Tuning a nanobody against a cupin protein

The target is a quercetin dioxygenase-like cupin family protein from Actinomycetes.

Target sequence, possibly one domain of the protein: MSVVHAGDAEVHEMHGATFTSYVAPRTGSGELCAWRLDIKPDTTGVAHSVTREEVLYLLDGELRVTVEGVTHTVIKGDAVLVPAGATLRVDNLGPTTATAWVSTSVGLEGVLADGTRITPPWVS

Starting nanobody, numbered sequentially rather than by an antibody scheme: EVQLVESGGGQVETGGSLRLSCQASGSTSSILELAWFRQRPGKEREFVATIYVAKGTTTYGSSVKGRFTISRDNAKSTVYLQMNSLKPEDTAVYYCYAAGWFSGSWGQGTQVTVSS

Structure prediction before any mutation:
């Protein structure tokens, strides 16, 4: 199916963050994943590594995005490239919900500090 | 969402022991690591210990290594902090922290007071 309507997107919640998965193998994609990310105010992120490149485009609000230990203030209209293997942390320390569109390739895994690999549910 | 409730805080004498518990509820299948932090009077919140759910790997802050042990009940979303050989400088509010892939949740904290 070429169009994924909002009612067909799969929602995954984590503390303070909501991942609305539109494009993934579940919806017929062979190469790309994409989701809307909504992050509530006062949400502290967790540093983690990803095995594929990610692109985050900020649609609304403000985020602190830390890539390989360097923290950036990201505002509406900014895009962030997270290189494959890089450590990423995303915080919303602002007063409003931040909304971003995020893309990566099929097959992305997360890597924890102890080397454990995990497939996030929003990329399946 | 994940909710965290700490228990087991209290007053104990120097050299004593205390065991903290943290019960996680809600969307607990999303938890990838559990941790304890503390905030000593006049200080910023600092890392104490963490345990990763998948492999059970643990890490400790330098000031507590060898004295504190973090553990988890595999059948429950419960994490423990066994605190031995307590010192007055261990007096703090202890916070449970549960982290998923992207973000985490804090508990409300439990007071530990170590008297001389």
């Amino acid at each position: 199916m070429s169009v994924v309507h909002a009612g067909d997107a799969e929602v995954h919640e984590m503390h303070g963050a909501t991942f609305t998965s539109y494009v993934a193998p579940r919806t017929g994609s062979g190469e790309l994943c994409a989701w809307r990310l909504d992050i509530k105010p006062d949400t502290t992120g967790v540093a983690h590594s990803v095995t594929r490149e990610e692109v985050l485009y900020l649609l609304d609000g403000e985020l602190r995005v830390t890539v390989e230990g360097v923290t950036h203030t990201v505002i509406k209209g900014d895009a962030v490239l997270v290189p494959a293997g890089a450590t990423l942390r995303v915080d919303n320390l602002g007063p409003t919900t931040a909304t971003a569109w995020v893309s990566t390739s099929v097959g992305l895994e997360g890597v924890l500090a102890d080397g454990t690999r995990i497939t996030p549910p929003w990329v399946s | 969402e994940v909710q965290l409730v700490e228990s087991g805080g209290g007053q104990v004498e120097t050299g004593g022991s205390l065991r903290l518990s943290c019960q996680a509820s809600g969307s607990t299948s999303s938890i990838l690591e559990l941790a304890w932090f503390r905030q000593r009077p006049g200080k910023e919140r600092e890392f104490v210990a963490t345990i990763y759910v998948a492999k059970g790997t643990t890490t400790y802050g330098s000031s507590v290594k060898g004295r504190f042990t973090i553990s988890r009940d595999n059948a429950k979303s419960t994490v423990y902090l066994q605190m031995n050989s307590l010192k007055p400088e261990d007096t703090a509010v202890y916070y449970c922290y549960a982290a998923g892939w992207f973000s985490g949740s804090w508990g409300q904290g439990t007071q530990v007071t170590v008297s001389s």

Every structure and outcome here comes from a prediction model, and none is a measurement of binding.

1. What happens when two CDR3 glycines gain side chains through G100L+G104T? The candidate ranks far lower than the starting design, which remains the parent. Gly100 only grazes the target's Met14 and Val46, while Gly104 makes a backbone hydrogen bond with the target's Thr44. After the changes, the model cannot place the binder reliably. The loop may need glycine's small size or flexibility, but this pair cannot show which position matters.

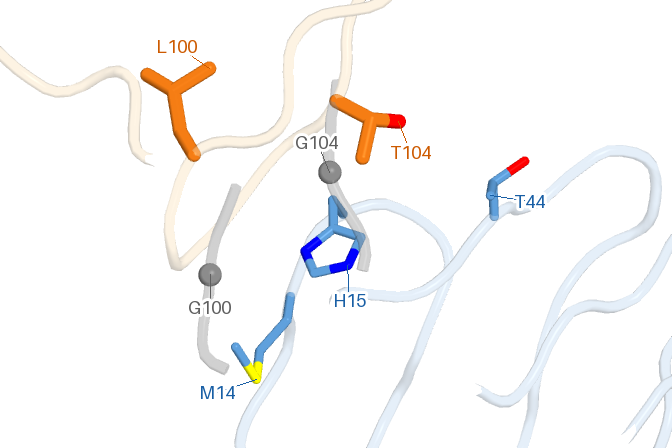
G100L+G104T near target Met14, His15 and Thr44, with old side chains in gray, new ones in orange and target residues in blue. Each close-up shows one of several predicted models, with close polar atoms joined by dashes; a bond that most other predictions lack is treated as absent in the text.

2. How does Y52Q fare in CDR2? Predicted affinity is much lower. The parent's Tyr52 rests against Ala113 and Asp114 in a target loop, and the glutamine version has no dependable binding mode. A flat ring probably covers this patch better than a flexible, polar amide.

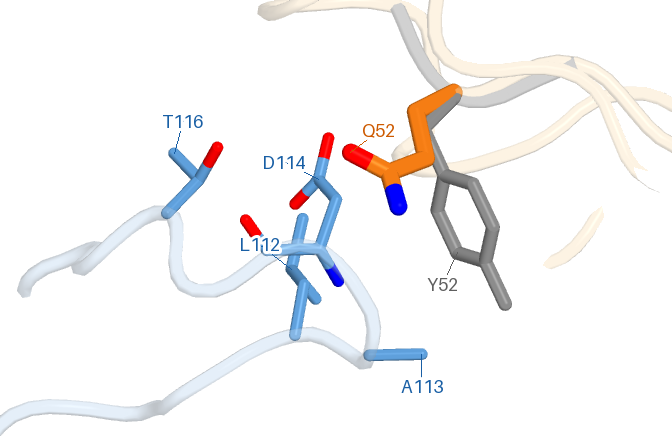
Y52Q laid onto the parent's pose, beside target Leu112, Ala113, Asp114 and Thr116.

3. What about K55Q, a little further along CDR2? It too is expected to hurt badly. Lys55 lies against the target's Asp114 and hydrogen bonds to its backbone, whereas with glutamine the complex becomes uncertain. Glutamine can also donate a hydrogen bond, so lysine's reach, or its positive charge near an acidic residue, may be what counts.

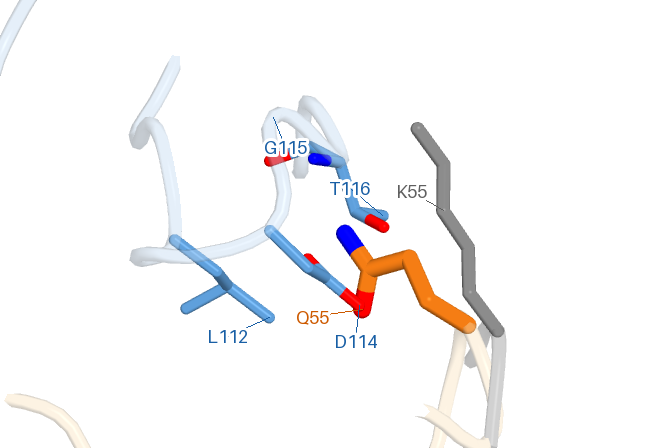
K55Q laid onto the parent's pose, with target Leu112, Asp114, Gly115 and Thr116.

4. What does the smaller aromatic ring of W101Y do in CDR3? It comes out ahead in the prediction, and this candidate becomes the parent. Trp101 sits among the target's Met14, His48, Val50, Gly110, Leu112, Pro120 and Trp122, with its backbone hydrogen bonded to His48. Tyrosine gives up Val50 and Leu112, keeps the rest, and adds a side-chain hydrogen bond to His48. The pocket seems to value a well-fitted ring with a polar tip over sheer bulk.

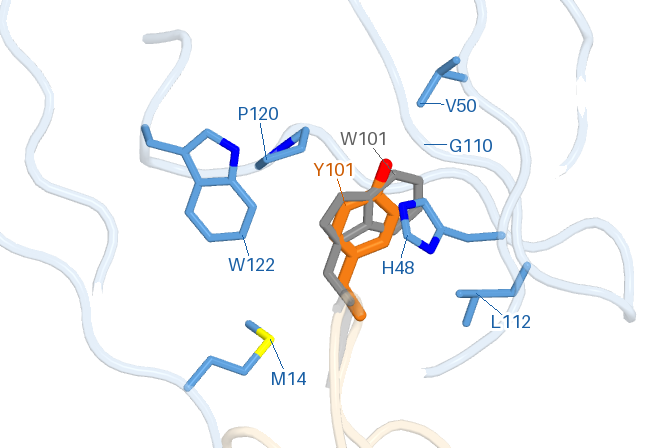
W101Y among target Met14, His48, Val50, Gly110, Leu112, Pro120 and Trp122.

5. How does the neighboring position respond to G100S? The change is computed to be strongly unfavorable. Gly100 has only glancing contact with the target's Met14, His15 and Val46, yet serine leaves the model without a settled complex. Since even a small side chain has this effect, glycine probably permits a backbone shape or close approach that CDR3 needs.

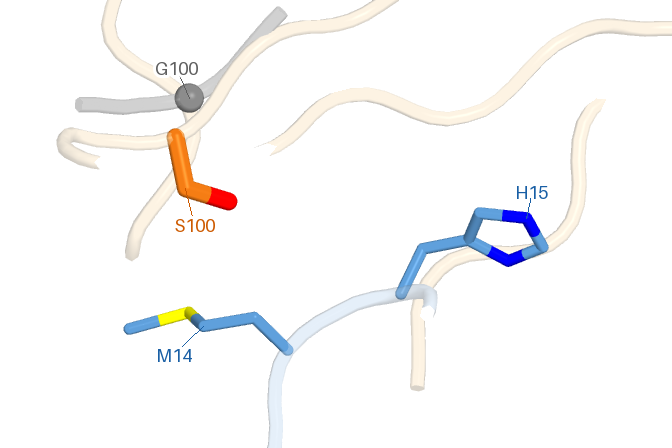
G100S next to target Met14 and His15.

6. What comes of placing arginines in CDR2 with Y52R+K55R? The candidate ranks far lower. It replaces both the ring against the target's Ala113 and Asp114 and the lysine bonded to the Asp114 backbone, and no trustworthy arrangement emerges. Positive charge near an aspartate is apparently not enough, though either change could be responsible.

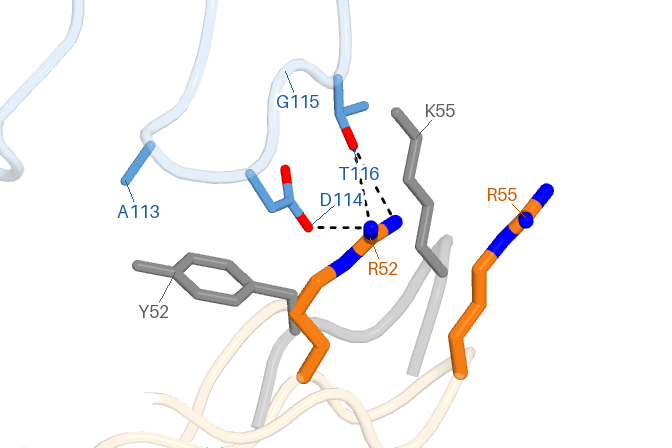
Y52R+K55R laid onto the parent's pose, by target Ala113, Asp114, Gly115 and Thr116.

7. What is the effect of a greasier CDR3 residue, S103I? Predicted affinity is lower. Ser103 hydrogen bonds to the backbone of the target's Met14 and His15, while isoleucine can only lean on His15 and Ala17. The binder's Tyr101 also loses its hold on the target's His48, hydrogen bonds included. New contacts elsewhere, such as Tyr101 with target Pro121, do not appear to compensate.

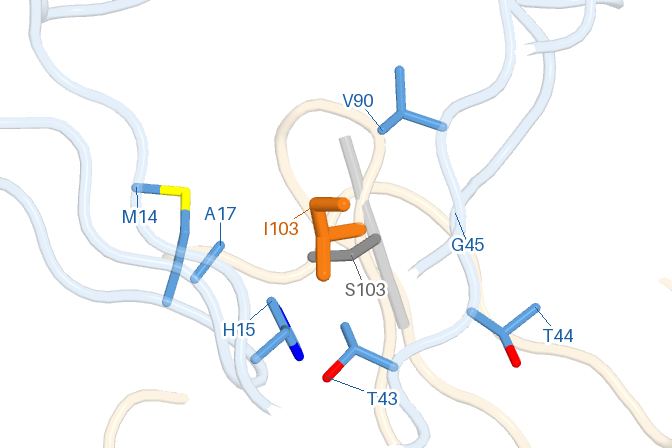
S103I with target Met14, His15, Ala17, Thr43, Thr44, Gly45 and Val90.

8. Does removing a hydroxyl through Y52F matter? The candidate ranks about level with the parent, and the change is not kept. Phenylalanine meets the target's Ala113 and Asp114 just as tyrosine does. Set beside the glutamine result, this suggests that the ring does the work.

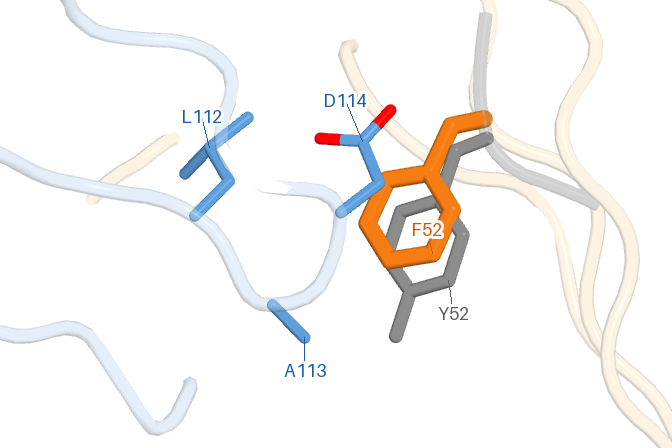
Y52F beside target Leu112, Ala113 and Asp114.

9. What if both of those positions grow, in Y52W+S103T? Predicted affinity is essentially unchanged, so the parent stays. Trp52 extends the ring's contact to the target's Leu112. Thr103 keeps the hydrogen bond to the His15 backbone, loses the one to Met14 and touches target Thr43. Elsewhere, the binder's Glu1 gains a salt bridge with target Lys40, while its Ser105 loses a hydrogen bond to His15. Both changes may be tolerated, or their effects may cancel.

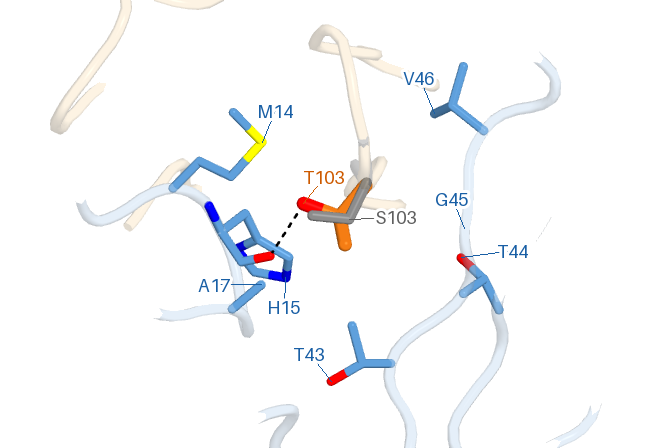
S103T among target Met14, His15, Ala17, Thr43, Thr44, Gly45 and Val46.

10. How does removing the side chain altogether, with S103G, turn out? It falls far behind in the prediction. The hydroxyl that bonds to the target backbone at Met14 and His15 is gone, and the binder's placement becomes unreliable. Together with the isoleucine and threonine results, this points to a need for a small hydroxyl side chain, although glycine may also loosen the loop.

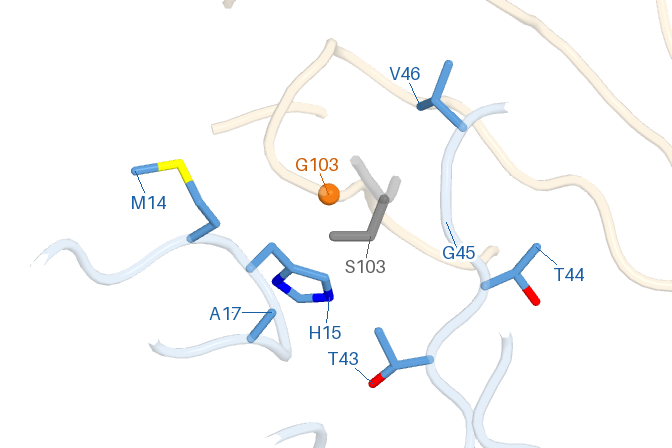
S103G with target Met14, His15, Ala17, Thr43, Thr44, Gly45 and Val46.

11. What do prolines in CDR1 and CDR3 bring, through E33P+A99P? The pair is expected to hurt greatly. Glu33 just brushes the target's Val46, as Ala99 does His15 and Val46, so lost contacts hardly explain why no convincing complex forms. Proline restricts the backbone and removes its hydrogen bond donor, which could distort either loop.

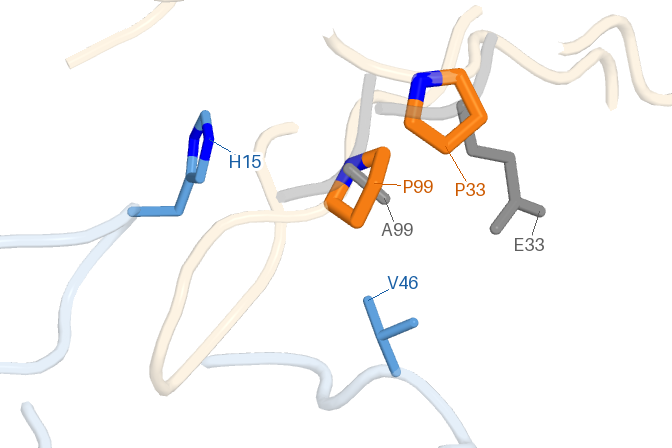
E33P+A99P laid onto the parent's pose, near target His15 and Val46.

12. What does Y97F do at the base of CDR3? It ranks higher and joins W101Y in the parent. Tyr97 hydrogen bonds to the backbone of the target's Gly45, whereas phenylalanine nestles against Thr44 and Val46. The gain comes despite the binder's Tyr101 losing its side-chain hydrogen bond to target His48. Shedding the hydroxyl may let the ring settle more snugly on this loop.

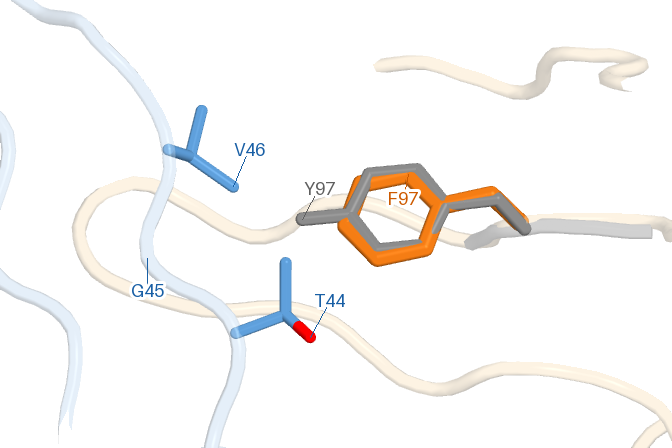
Y97F beside target Thr44, Gly45 and Val46.

13. How does a charged side chain fare with Y101K? It is computed to be highly unfavorable. In this parent, Tyr101 is surrounded by the target's Met14, His48, Gly110, Ile118, Pro120 and Trp122. With lysine, the model finds no clear way to dock the binder, plausibly because it removes the ring and puts a charge in a largely nonpolar pocket.

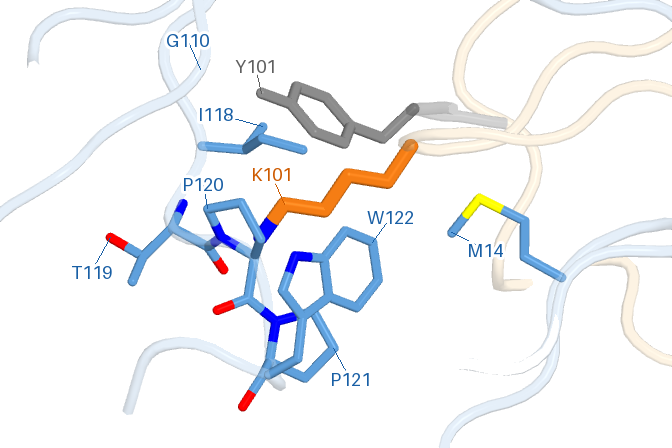
Y101K laid onto the parent's pose, among target Met14, Gly110, Ile118, Pro120 and Trp122.

14. What happens when Y52F returns as part of Y52F+F102L? Predicted affinity is higher, and both changes are carried forward. Phe52 now reaches the target's Leu112 as well as Ala113 and Asp114. Leu102 keeps the hydrophobic contacts with target Phe19, Leu37 and Val90 and the backbone hydrogen bond with Val46, but lets go of Ala17 and Ile39. The binder's Thr57 gains a hydrogen bond to Asp114 and its Ser30 meets Met14, while Ser103 loses its bond to the Met14 backbone. Y52F alone was neutral in an earlier parent, which hints that leucine fits its pocket better, but F102L is never tested alone.

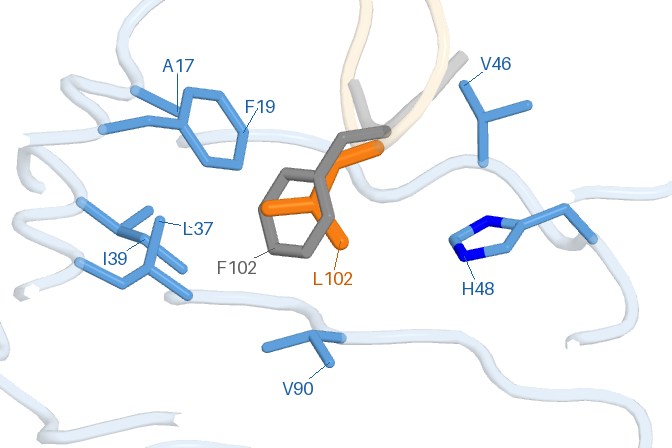
F102L among target Ala17, Phe19, Leu37, Ile39, Val46, His48 and Val90.

15. What does G104N do in CDR3? The candidate ranks much lower. Gly104 pairs its backbone with that of the target's Thr44, and with asparagine the predicted complex is no longer dependable. As in the earlier pair containing G104T, a side chain may crowd this close approach or alter the loop's shape.

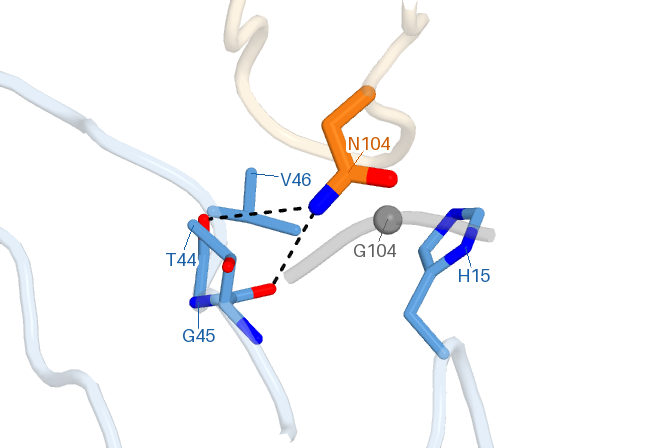
G104N near target His15, Thr44, Gly45 and Val46.

16. What about a shorter acid in CDR1 and a ring in CDR3, E33D+A99Y? This candidate comes out far behind in the prediction. In the parent, Ala99 sits against the target's Val46, which Glu33 only skims, and the altered binder has no well-defined placement. Tyrosine may be too large for alanine's space, but the effect of Asp33 cannot be separated from it.

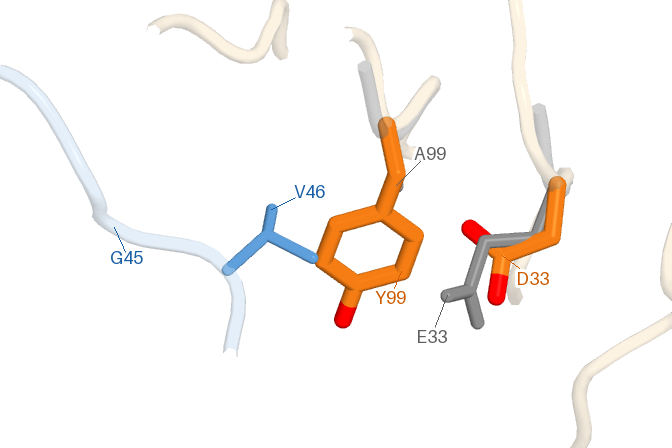
E33D+A99Y laid onto the parent's pose, by target Gly45 and Val46.

The best design is candidate 14, carrying Y52F+Y97F+W101Y+F102L. It ranks far above the start and has a confidently predicted interface, in which the side chain of Tyr101 again hydrogen bonds to the target's His48.

Final sequence: EVQLVESGGGQVETGGSLRLSCQASGSTSSILELAWFRQRPGKEREFVATIFVAKGTTTYGSSVKGRFTISRDNAKSTVYLQMNSLKPEDTAVYYCFAAGYLSGSWGQGTQVTVSS

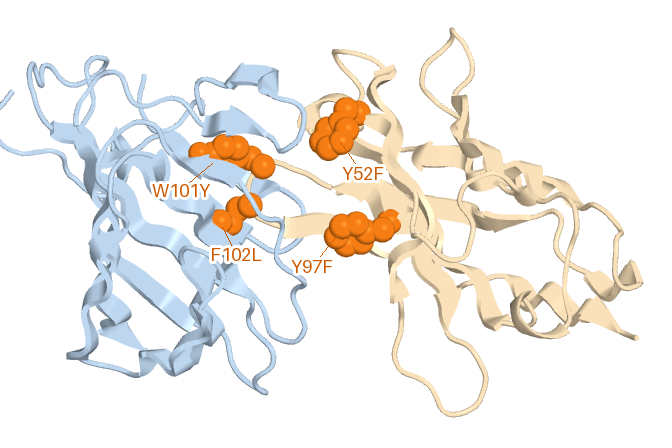
The final complex, with the target in pale blue, the binder in pale orange and the side chains that differ from the start as orange spheres.

So what does this target want? The predictions favor a CDR3 that fills two neighboring pockets. Position 101 needs an aromatic ring, preferably tyrosine, by the target's His48, Pro120 and Trp122. Position 102 suits a hydrophobic side chain against target Phe19, Leu37 and Val90, with leucine in the best design. Around these, the model prefers phenylalanine at 97 against target Thr44 and Val46, a small hydroxyl at 103 for the His15 backbone, and glycines at 100 and 104. In CDR2, it favors an aromatic ring at 52 and lysine at 55, both facing the target loop around Asp114.

The changes to avoid, by these predictions, are side chains at 100 or 104, a lysine at 101, loss of the hydroxyl at 103, and glutamine at 52 or 55. Arginines at 52 and 55 also fare poorly, as do replacements for the binder's Glu33 and Ala99, though these are tested only in pairs.